The target is a DUF2237 domain-containing protein.

Target sequence: MEYEEPIKAESKSVLGQPMQTCGCDPMTGFYRDGCCDTGPDDLGVHTVCCIVSEEFLAVSKHLGNDLSTPMPQYGFPGLKAGDRWCVCAARWLQVYQAGAGCPVVLEATHENTLRIVPFDVLLQHAVIPDKLH

Starting minibinder sequence: SIEERFMEFFNELREALKIENEEEAIKRFEELREEYKGLFTEEQLEELRKRFIESIKILHDLLDSIRGHQQRLYIKEFAKLVKKFADIKLAQ

The predicted pose of the binder on its target:
């Protein structure tokens, strides 16, 4: 018996272009390769490339998704404001609906996000490349 | 074939590991244990059961951002374990 990990979904962004790397410090992504790639085993749909803010982290923690506390035994560093992270699409939407959506890097956000978050919502929070990174 | 039966078991085990509800996941494992018991010794089945329950309890308590990655690692660990047992069976 030989196990091969399922093939990743095609890596296009929500803009229809080849997806860019989200971030490597901290090393993010379902595959921990810095990209918000996804595949058949990614039940969380870790596809939204976020620049997390203090407000986003605080509200996310309040809603049961504490991204700020380190868990080194699982390789999770805990996030700080300004960090880039591939956030679960439903969790990003949840925090947005609570009024605390954080900036989104559209070029690094996987197109499968659109199954959960409408494009116009993502666009409202889009990073302006020359000003925000 | 016997190798196909081991692959079928592993694929069902992988799907069971994705079940969020702990009690439902364990129930599904027990169904798989009964269905595929002819592939394994009782000792091998008990090792699989203990590791499955431990994995599910850990995954149940993890945050969404960590659970997926840890699940990926557990799937790979189970693949190695099932392959080990399959190789033993096929060498007979």
């Amino acid at each position: 018996m030989e196990y091969e990990e399922p093939i990743k979904a095609e890596s296009k962004s929500v803009l229809g272009q080849p997806m860019q790397t989200c971030g490597c410090d901290p090393m993010t992504g379902f595959y921990r390769d810095g990209c918000c790639d996804t595949g058949p085993d990614d039940l969380g749909v870790h596809t939204v490339c976020c620049i997390v803010s203090e407000e986003f982290l605080a509200v996310s923690k309040h809603l049961g998704n504490d991204l700020s506390t380190p868990m080194p035994q699982y390789g999770f560093p805990g996030l700080k404001a300004g960090d880039r992270w591939c956030v679960c699409a439903a969790r990003w939407l949840q925090v947005y609906q609570a009024g605390a959506g954080c900036p989104v890097v559209l070029e690094a956000t996987h197109e499968n996000t659109l199954r959960i978050v409408p494009f116009d919502v993502l666009l409202q929070h889009a990073v302006i490349p020359d000003k925000l990174h | 074939s016997i190798e196909e039966r081991f692959m079928e078991f592993f694929n069902e085990l992988r799907e069971a590991l994705k079940i969020e509800n702990e009690e439902e996941a364990i129930k599904r494992f027990e169904e798989l244990r009964e269905e595929y018991k002819g592939l394994f010794t009782e000792e091998q089945l008990e090792e699989l059961r203990k590791r499955f329950i431990e994995s599910i309890k850990i995954l149940h308590d993890l945050l969404d951002s960590i659970r997926g990655h840890q699940q990926r690692l557990y799937i790979k660990e189970f693949a190695k374990l099932v392959k080990k047992f399959a190789d033993i069976k096929l060498a007979q």

Every structure and outcome here comes from computational prediction, with nothing measured in a lab.

What happens with Gln70→Val, in the binder's fourth helix, where glutamine rests against the target's Tyr74?

This candidate is predicted to bind much more weakly than the starting design, which is kept. No reliable bound structure emerges, so any reason is an inference: valine may be too short to reach the ring, and its branching suits helices poorly.

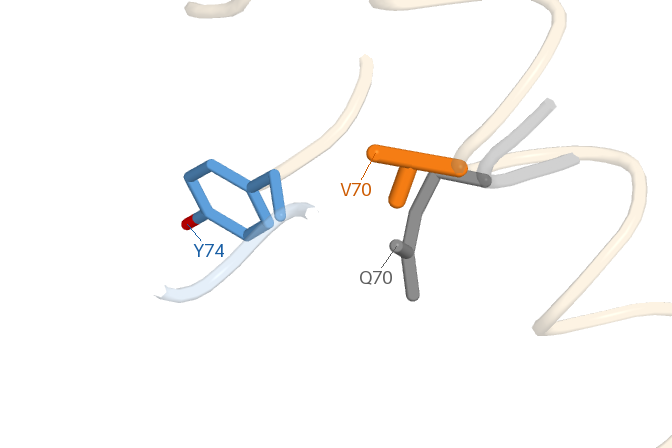
Gln70→Val beside target Tyr74, with the old side chain gray, the new one orange and the target in blue. In every panel, a dashed line is a polar contact in that particular model; the description keeps to bonds found in a majority of the models.

What about Glu3→Asp with Lys83→Asn? Glu3, in the first helix, touches target Met1 and hydrogen-bonds to its backbone, while Lys83, in the fourth, forms a salt bridge with target Glu2.

The pair brings a large predicted loss and is dropped. The binder cannot be placed with confidence. Shortening one side chain and neutralizing the other may loosen its hold on the target's N-terminus, though their effects cannot be separated.

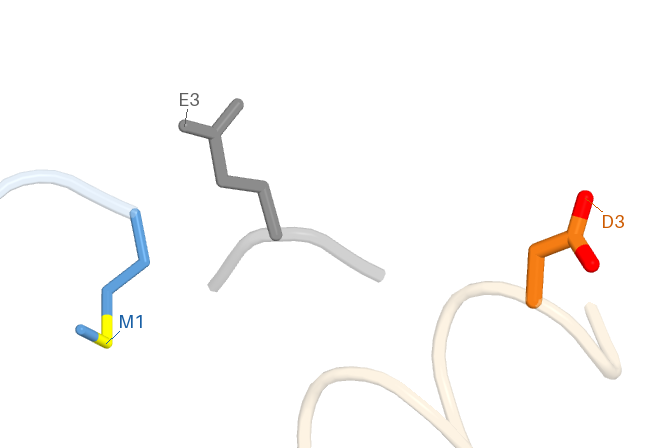
Glu3→Asp near target Met1, with the candidate laid onto the earlier design's pose.

How does Phe10→Leu fare, replacing a first-helix ring that lies against the target's Met1 and Tyr3?

It is predicted to bind much more tightly and becomes the best design so far. Leucine keeps only the contact with target Tyr3. Elsewhere, binder Lys76 settles against target Glu5, and binder Gln71 loses its hydrogen bond to the backbone of target Asp41. A smaller side chain may let the helices seat better, but the contacts do not explain so large a gain.

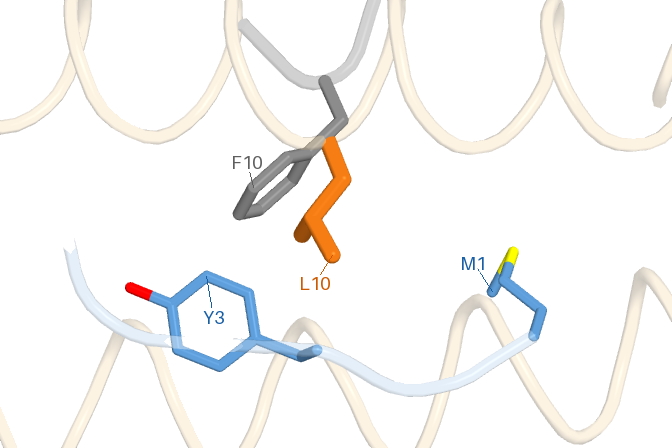
Phe10→Leu beside the target's Met1 and Tyr3.

Leu62, in a binder loop, leans on target Tyr74. What does Leu62→Met do?

Predicted binding is weaker than for the best design so far, so leucine stays. Methionine touches the same tyrosine, leaving no obvious explanation, although its more flexible chain may cost more to hold in place.

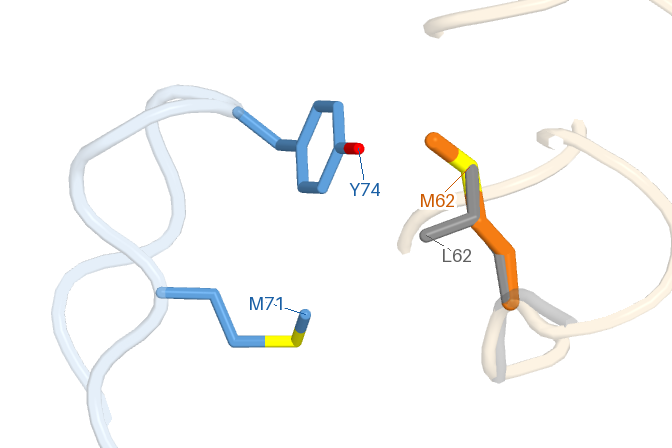
Leu62→Met with the target's Met71 and Tyr74.

Asp64, at the start of the binder's fourth helix, makes a salt bridge with target Arg91 and a backbone hydrogen bond to target His46. What follows from Asp64→Arg?

The candidate is expected to be a far weaker binder and is set aside. It yields no trustworthy pose. Reversing the charge probably turns attraction to the target's arginine into repulsion.

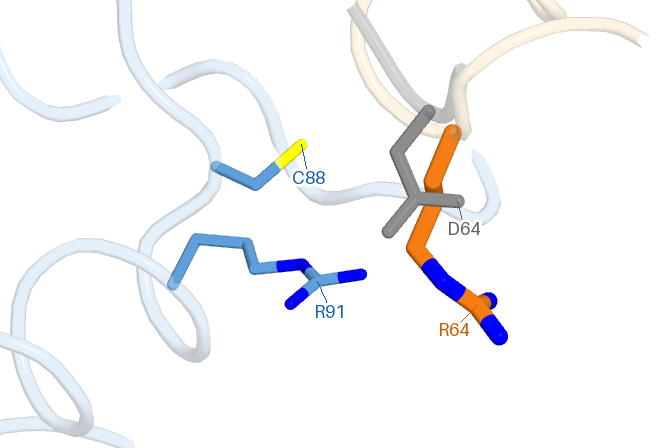
Asp64→Arg near target Cys88 and Arg91, overlaid on the earlier design's pose.

What is the effect of Arg72→Asp, where the fourth-helix arginine pairs with target Glu5 and lies against target Phe30 and Tyr31?

The change is predicted to be very harmful, and arginine stays. The bound arrangement is uncertain, but aspartate would plausibly face the glutamate with a like charge while lacking the length to cover the two rings.

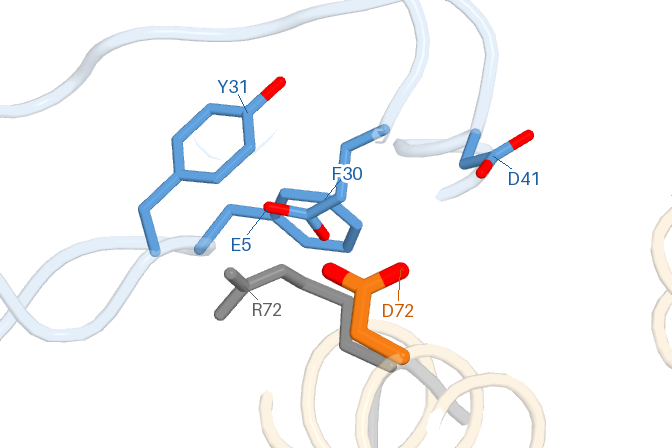
Arg72→Asp on the earlier design's pose, with target Glu5, Phe30, Tyr31 and Asp41.

How do Leu10→Ile and Leu63→Arg fare together? Leu10 touches target Tyr3, and Leu63, in the binder loop, touches target Asn65 and Asp66.

Predicted binding is much weaker, and neither is kept. Ile10 still meets target Tyr3. Arg63 forms a salt bridge with target Asp66, hydrogen-bonds to the target backbone there and at Thr69, and reaches target Met71 and Phe76, while binder Val82 leaves target Met1. Added contacts need not mean improvement: burying a charge may be costly, or isoleucine may fit the helix badly.

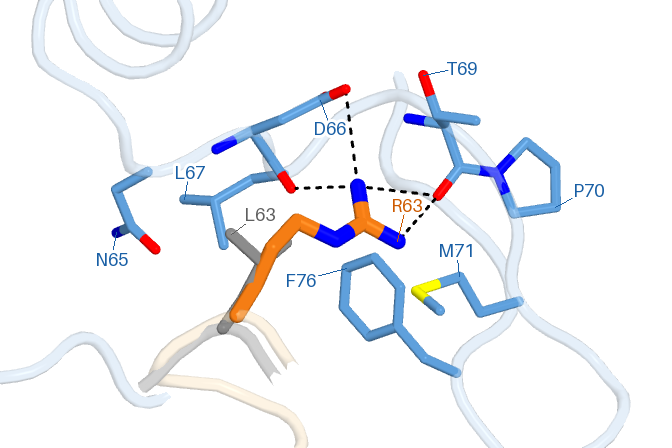
Leu63→Arg among target residues including Asn65, Asp66, Thr69, Met71 and Phe76.

In the binder's fourth helix, Ser65 makes a backbone hydrogen bond to target Arg32, and Lys76 rests on target Glu5. What comes of Ser65→Asp with Lys76→Leu?

The result is a predicted gain, and both changes carry forward. Asp65 nestles among target Asn65, Leu67, Val87 and Cys88, hydrogen-bonding to the asparagine and the cysteine's backbone. Leu76 touches target Tyr3 and Glu5, and binder Gln71 regains its bond to target Asp41. Aspartate seems to anchor this pocket, though either change could contribute.

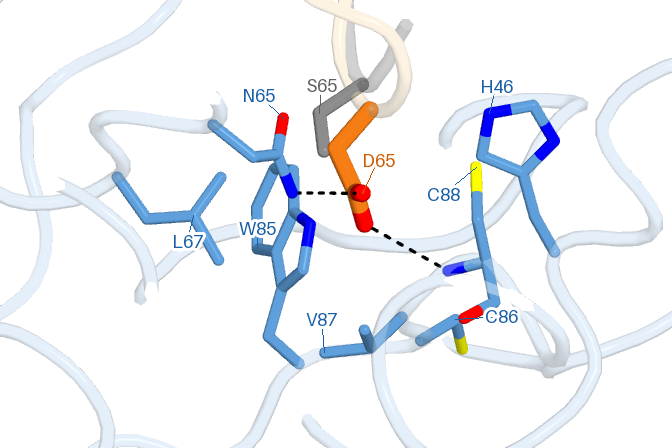
Ser65→Asp with target residues including His46, Asn65, Leu67, Val87 and Cys88.

What if Asp65→Ser, in that pocket, is combined with Gln71→Arg, replacing the fourth-helix glutamine bonded to the backbone of target Asp41?

This candidate is predicted to bind more weakly and is not kept. Ser65 only grazes the pocket, and Arg71 only brushes target Asp41 and Leu43. Binder Leu63 and Asp64 also lose packing against target Asn65 and Arg91, respectively. The lost hydrogen bonds are a likely cause.

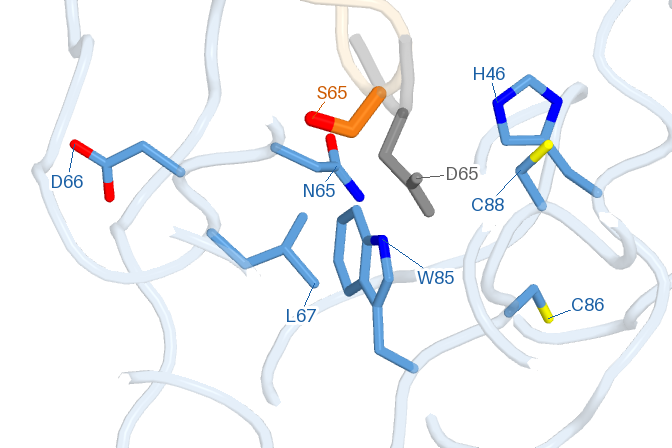
Asp65→Ser near target His46, Asn65, Leu67, Trp85 and Cys88.

Met7, in the binder's first helix, covers target Met1 and Tyr3, while the loop's Leu63 meets target Asn65 and Asp66. What do Met7→Glu and Leu63→Pro do?

Together they are predicted to be harmless but no help, so the best design so far stands. Glu7 keeps only target Met1, while Pro63 adds target Met71. Binder Asp65 gains a hydrogen bond to target Trp85, and binder Ile66 leaves target Tyr74. Gains and losses may cancel.

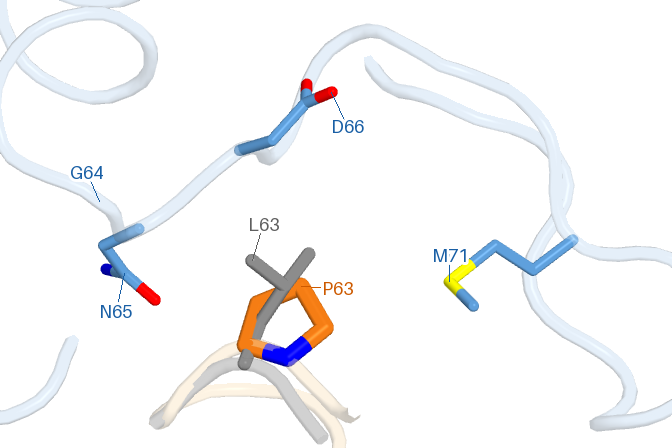
Leu63→Pro beside target Gly64, Asn65, Asp66 and Met71.

What about Lys18→Tyr with Ile66→Phe? The first-helix lysine forms a salt bridge with target Asp41 and touches target Leu43; the fourth-helix isoleucine sits against target Met71, Tyr74 and Phe76.

A large predicted loss rules the pair out. Tyr18 keeps both neighbors but trades the salt bridge for a hydrogen bond to the aspartate's backbone, and Phe66 loses target Tyr74. The missing charge, the bulkier ring or both may be responsible.

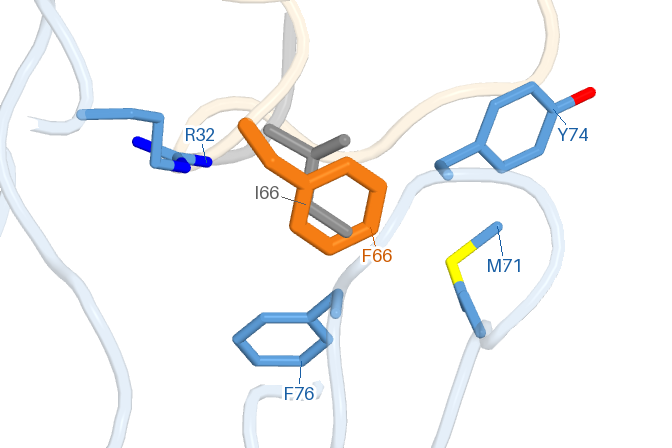
Ile66→Phe among target Arg32, Met71, Tyr74 and Phe76.

How does Leu63→Pro fare alongside Gln71→Arg, when the leucine touches target Asn65 and Asp66 and the glutamine bonds to the backbone of target Asp41?

The candidate is expected to be a stronger binder and becomes the best design so far. Pro63 meets target Asn65 and Met71, while Arg71 just skims target Leu43. Binder Asp65 adds hydrogen bonds to target His46 and Trp85, although binder Ile66 leaves target Met71 and Tyr74. Proline may stiffen the loop and seat the aspartate better. Neither change appears alone, and their earlier partners may have masked a benefit.

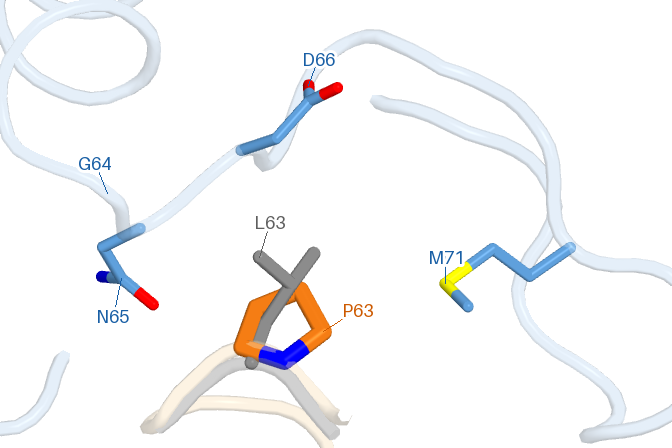
Leu63→Pro with the target's Gly64, Asn65, Asp66 and Met71.

What does Arg72→His do at the binder position that pairs with target Glu5 and covers target Phe30 and Tyr31?

Predicted binding is far weaker, so arginine remains. Histidine touches both rings but makes no salt bridge, suggesting that packing here is not enough without a long, positively charged side chain.

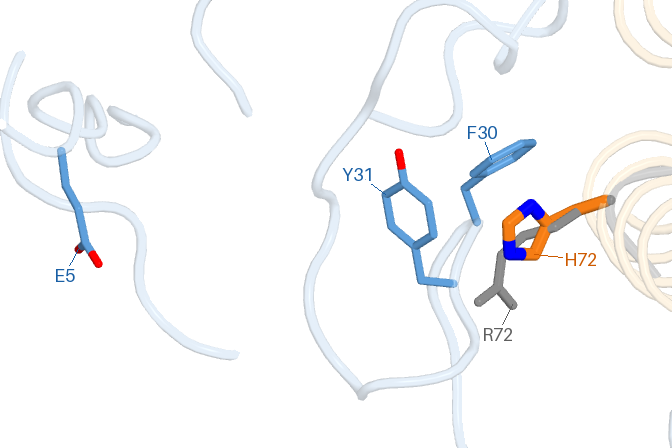
Arg72→His beside target Glu5, Phe30 and Tyr31.

Binder Glu3 hydrogen-bonds to the backbone of target Met1, and Ile75, in the fourth helix, touches target Tyr3. What follows from Glu3→Leu with Ile75→Phe?

The pair is predicted to be harmful and is dropped. Leu3 lies against target Met1 without the hydrogen bond, and Phe75 keeps target Tyr3 while binder Met7 loses it. The missing bond may matter, or the new ring may crowd the tyrosine.

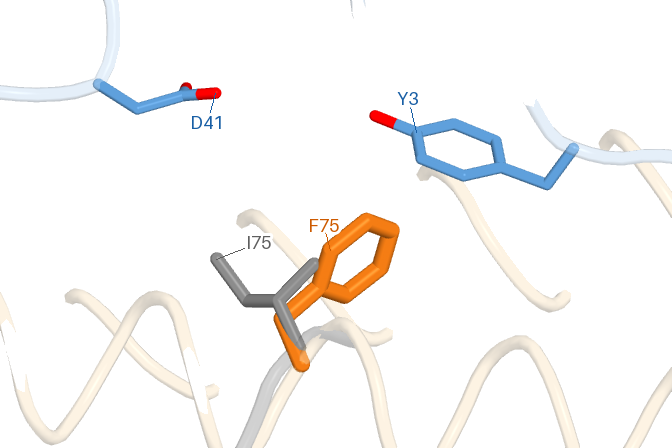
Ile75→Phe near target Tyr3 and Asp41.

What happens with Asp65→Ser and Arg72→Tyr? The aspartate hydrogen-bonds to target His46, Asn65, Trp85 and Cys88, and the arginine holds target Glu5, Phe30 and Tyr31.

This candidate is predicted to bind much more weakly and is discarded. Ser65 makes only glancing contact with the pocket. Tyr72 keeps both rings but offers target Glu5 a hydrogen bond in place of a salt bridge. Two polar anchors probably weaken at once.

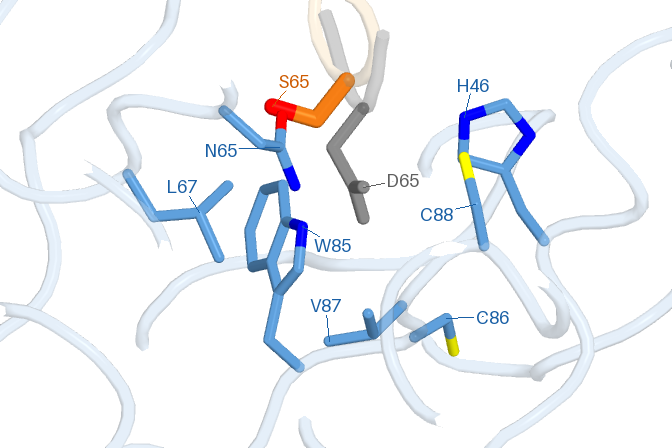
Asp65→Ser among target residues including His46, Asn65, Trp85 and Cys88.

Phe6, in the binder's first helix, rests on target Met1, which Ala86, in the fourth, scarcely reaches. How do Phe6→Tyr and Ala86→Val fare?

Predicted binding is about the same, and neither is adopted. Tyr6 slips back from the methionine as Val86 closes in, so one contact may replace the other.

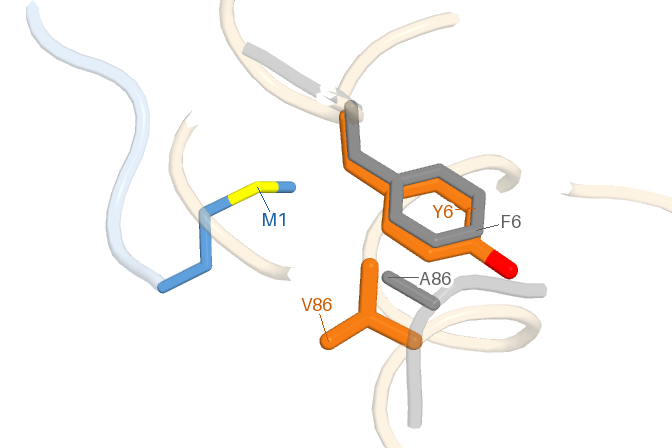
Ala86→Val and Phe6→Tyr around target Met1.

What comes of Ile66→Trp with Ala79→Met, fourth-helix positions that touch target Phe76 and Tyr3, respectively?

The candidate is expected to be a weaker binder and is not kept. Trp66 spreads over target Arg32, Gly75, Phe76 and Trp85, and Met79 stays on target Tyr3. However, binder Pro63 loses target Met71 and binder Leu76 loses target Tyr3, so the larger side chains may displace their neighbors.

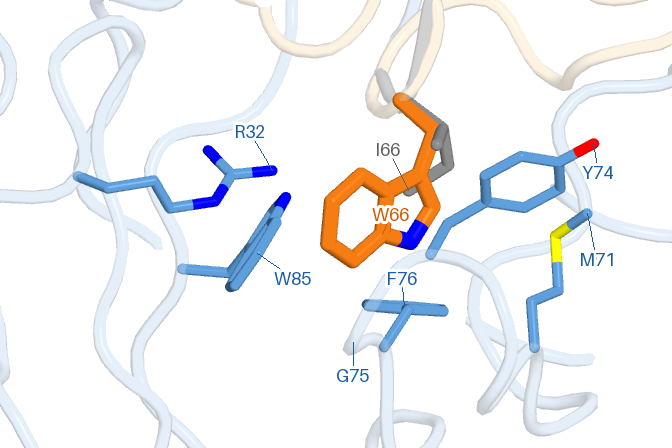
Ile66→Trp with target Arg32, Met71, Tyr74, Gly75, Phe76 and Trp85.

The best design overall carries Phe10→Leu, Leu63→Pro, Ser65→Asp, Gln71→Arg and Lys76→Leu, and is predicted to bind much more tightly than the starting design.

Final sequence: SIEERFMEFLNELREALKIENEEEAIKRFEELREEYKGLFTEEQLEELRKRFIESIKILHDLPDDIRGHQRRLYILEFAKLVKKFADIKLAQ

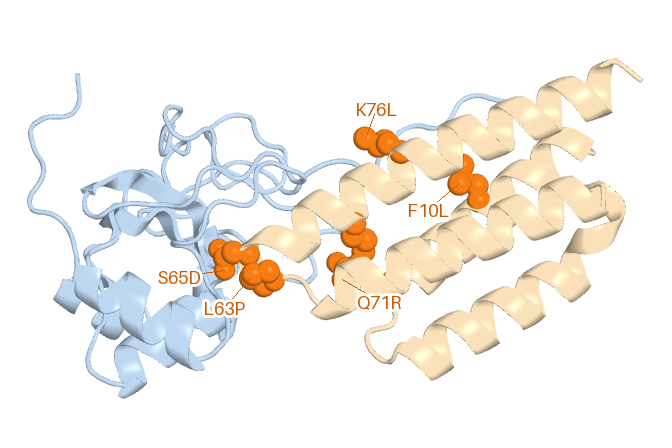
The final complex, with the target pale blue, the binder pale orange and side chains that differ from the start as orange spheres.

Against this target, the predictions favor charged anchors on the binder's fourth helix: Asp64 opposite target Arg91, Asp65 in the pocket around target Asn65, Trp85 and Cys88, and Arg72 spanning target Glu5, Phe30 and Tyr31. On the first helix, Arg14 and Lys18 supply positive charge opposite target Asp41.

Around these anchors, the predictions favor moderately sized nonpolar side chains. Binder Leu10 has the clearest support, and it joins Met7, Ile75, Leu76 and Ala79 around target Tyr3. Binder Leu62 and Gln70 are best kept beside target Tyr74, and Ile66 beside target Phe76. Binder Pro63 with Arg71, like Asp65 with Leu76, is favored as a pair. The predictions argue against reversing or removing the anchors' charges and, less certainly because those changes come in pairs, against arginine at binder position 63, replacing binder Glu3, or adding bulk at binder positions 66, 75 and 79.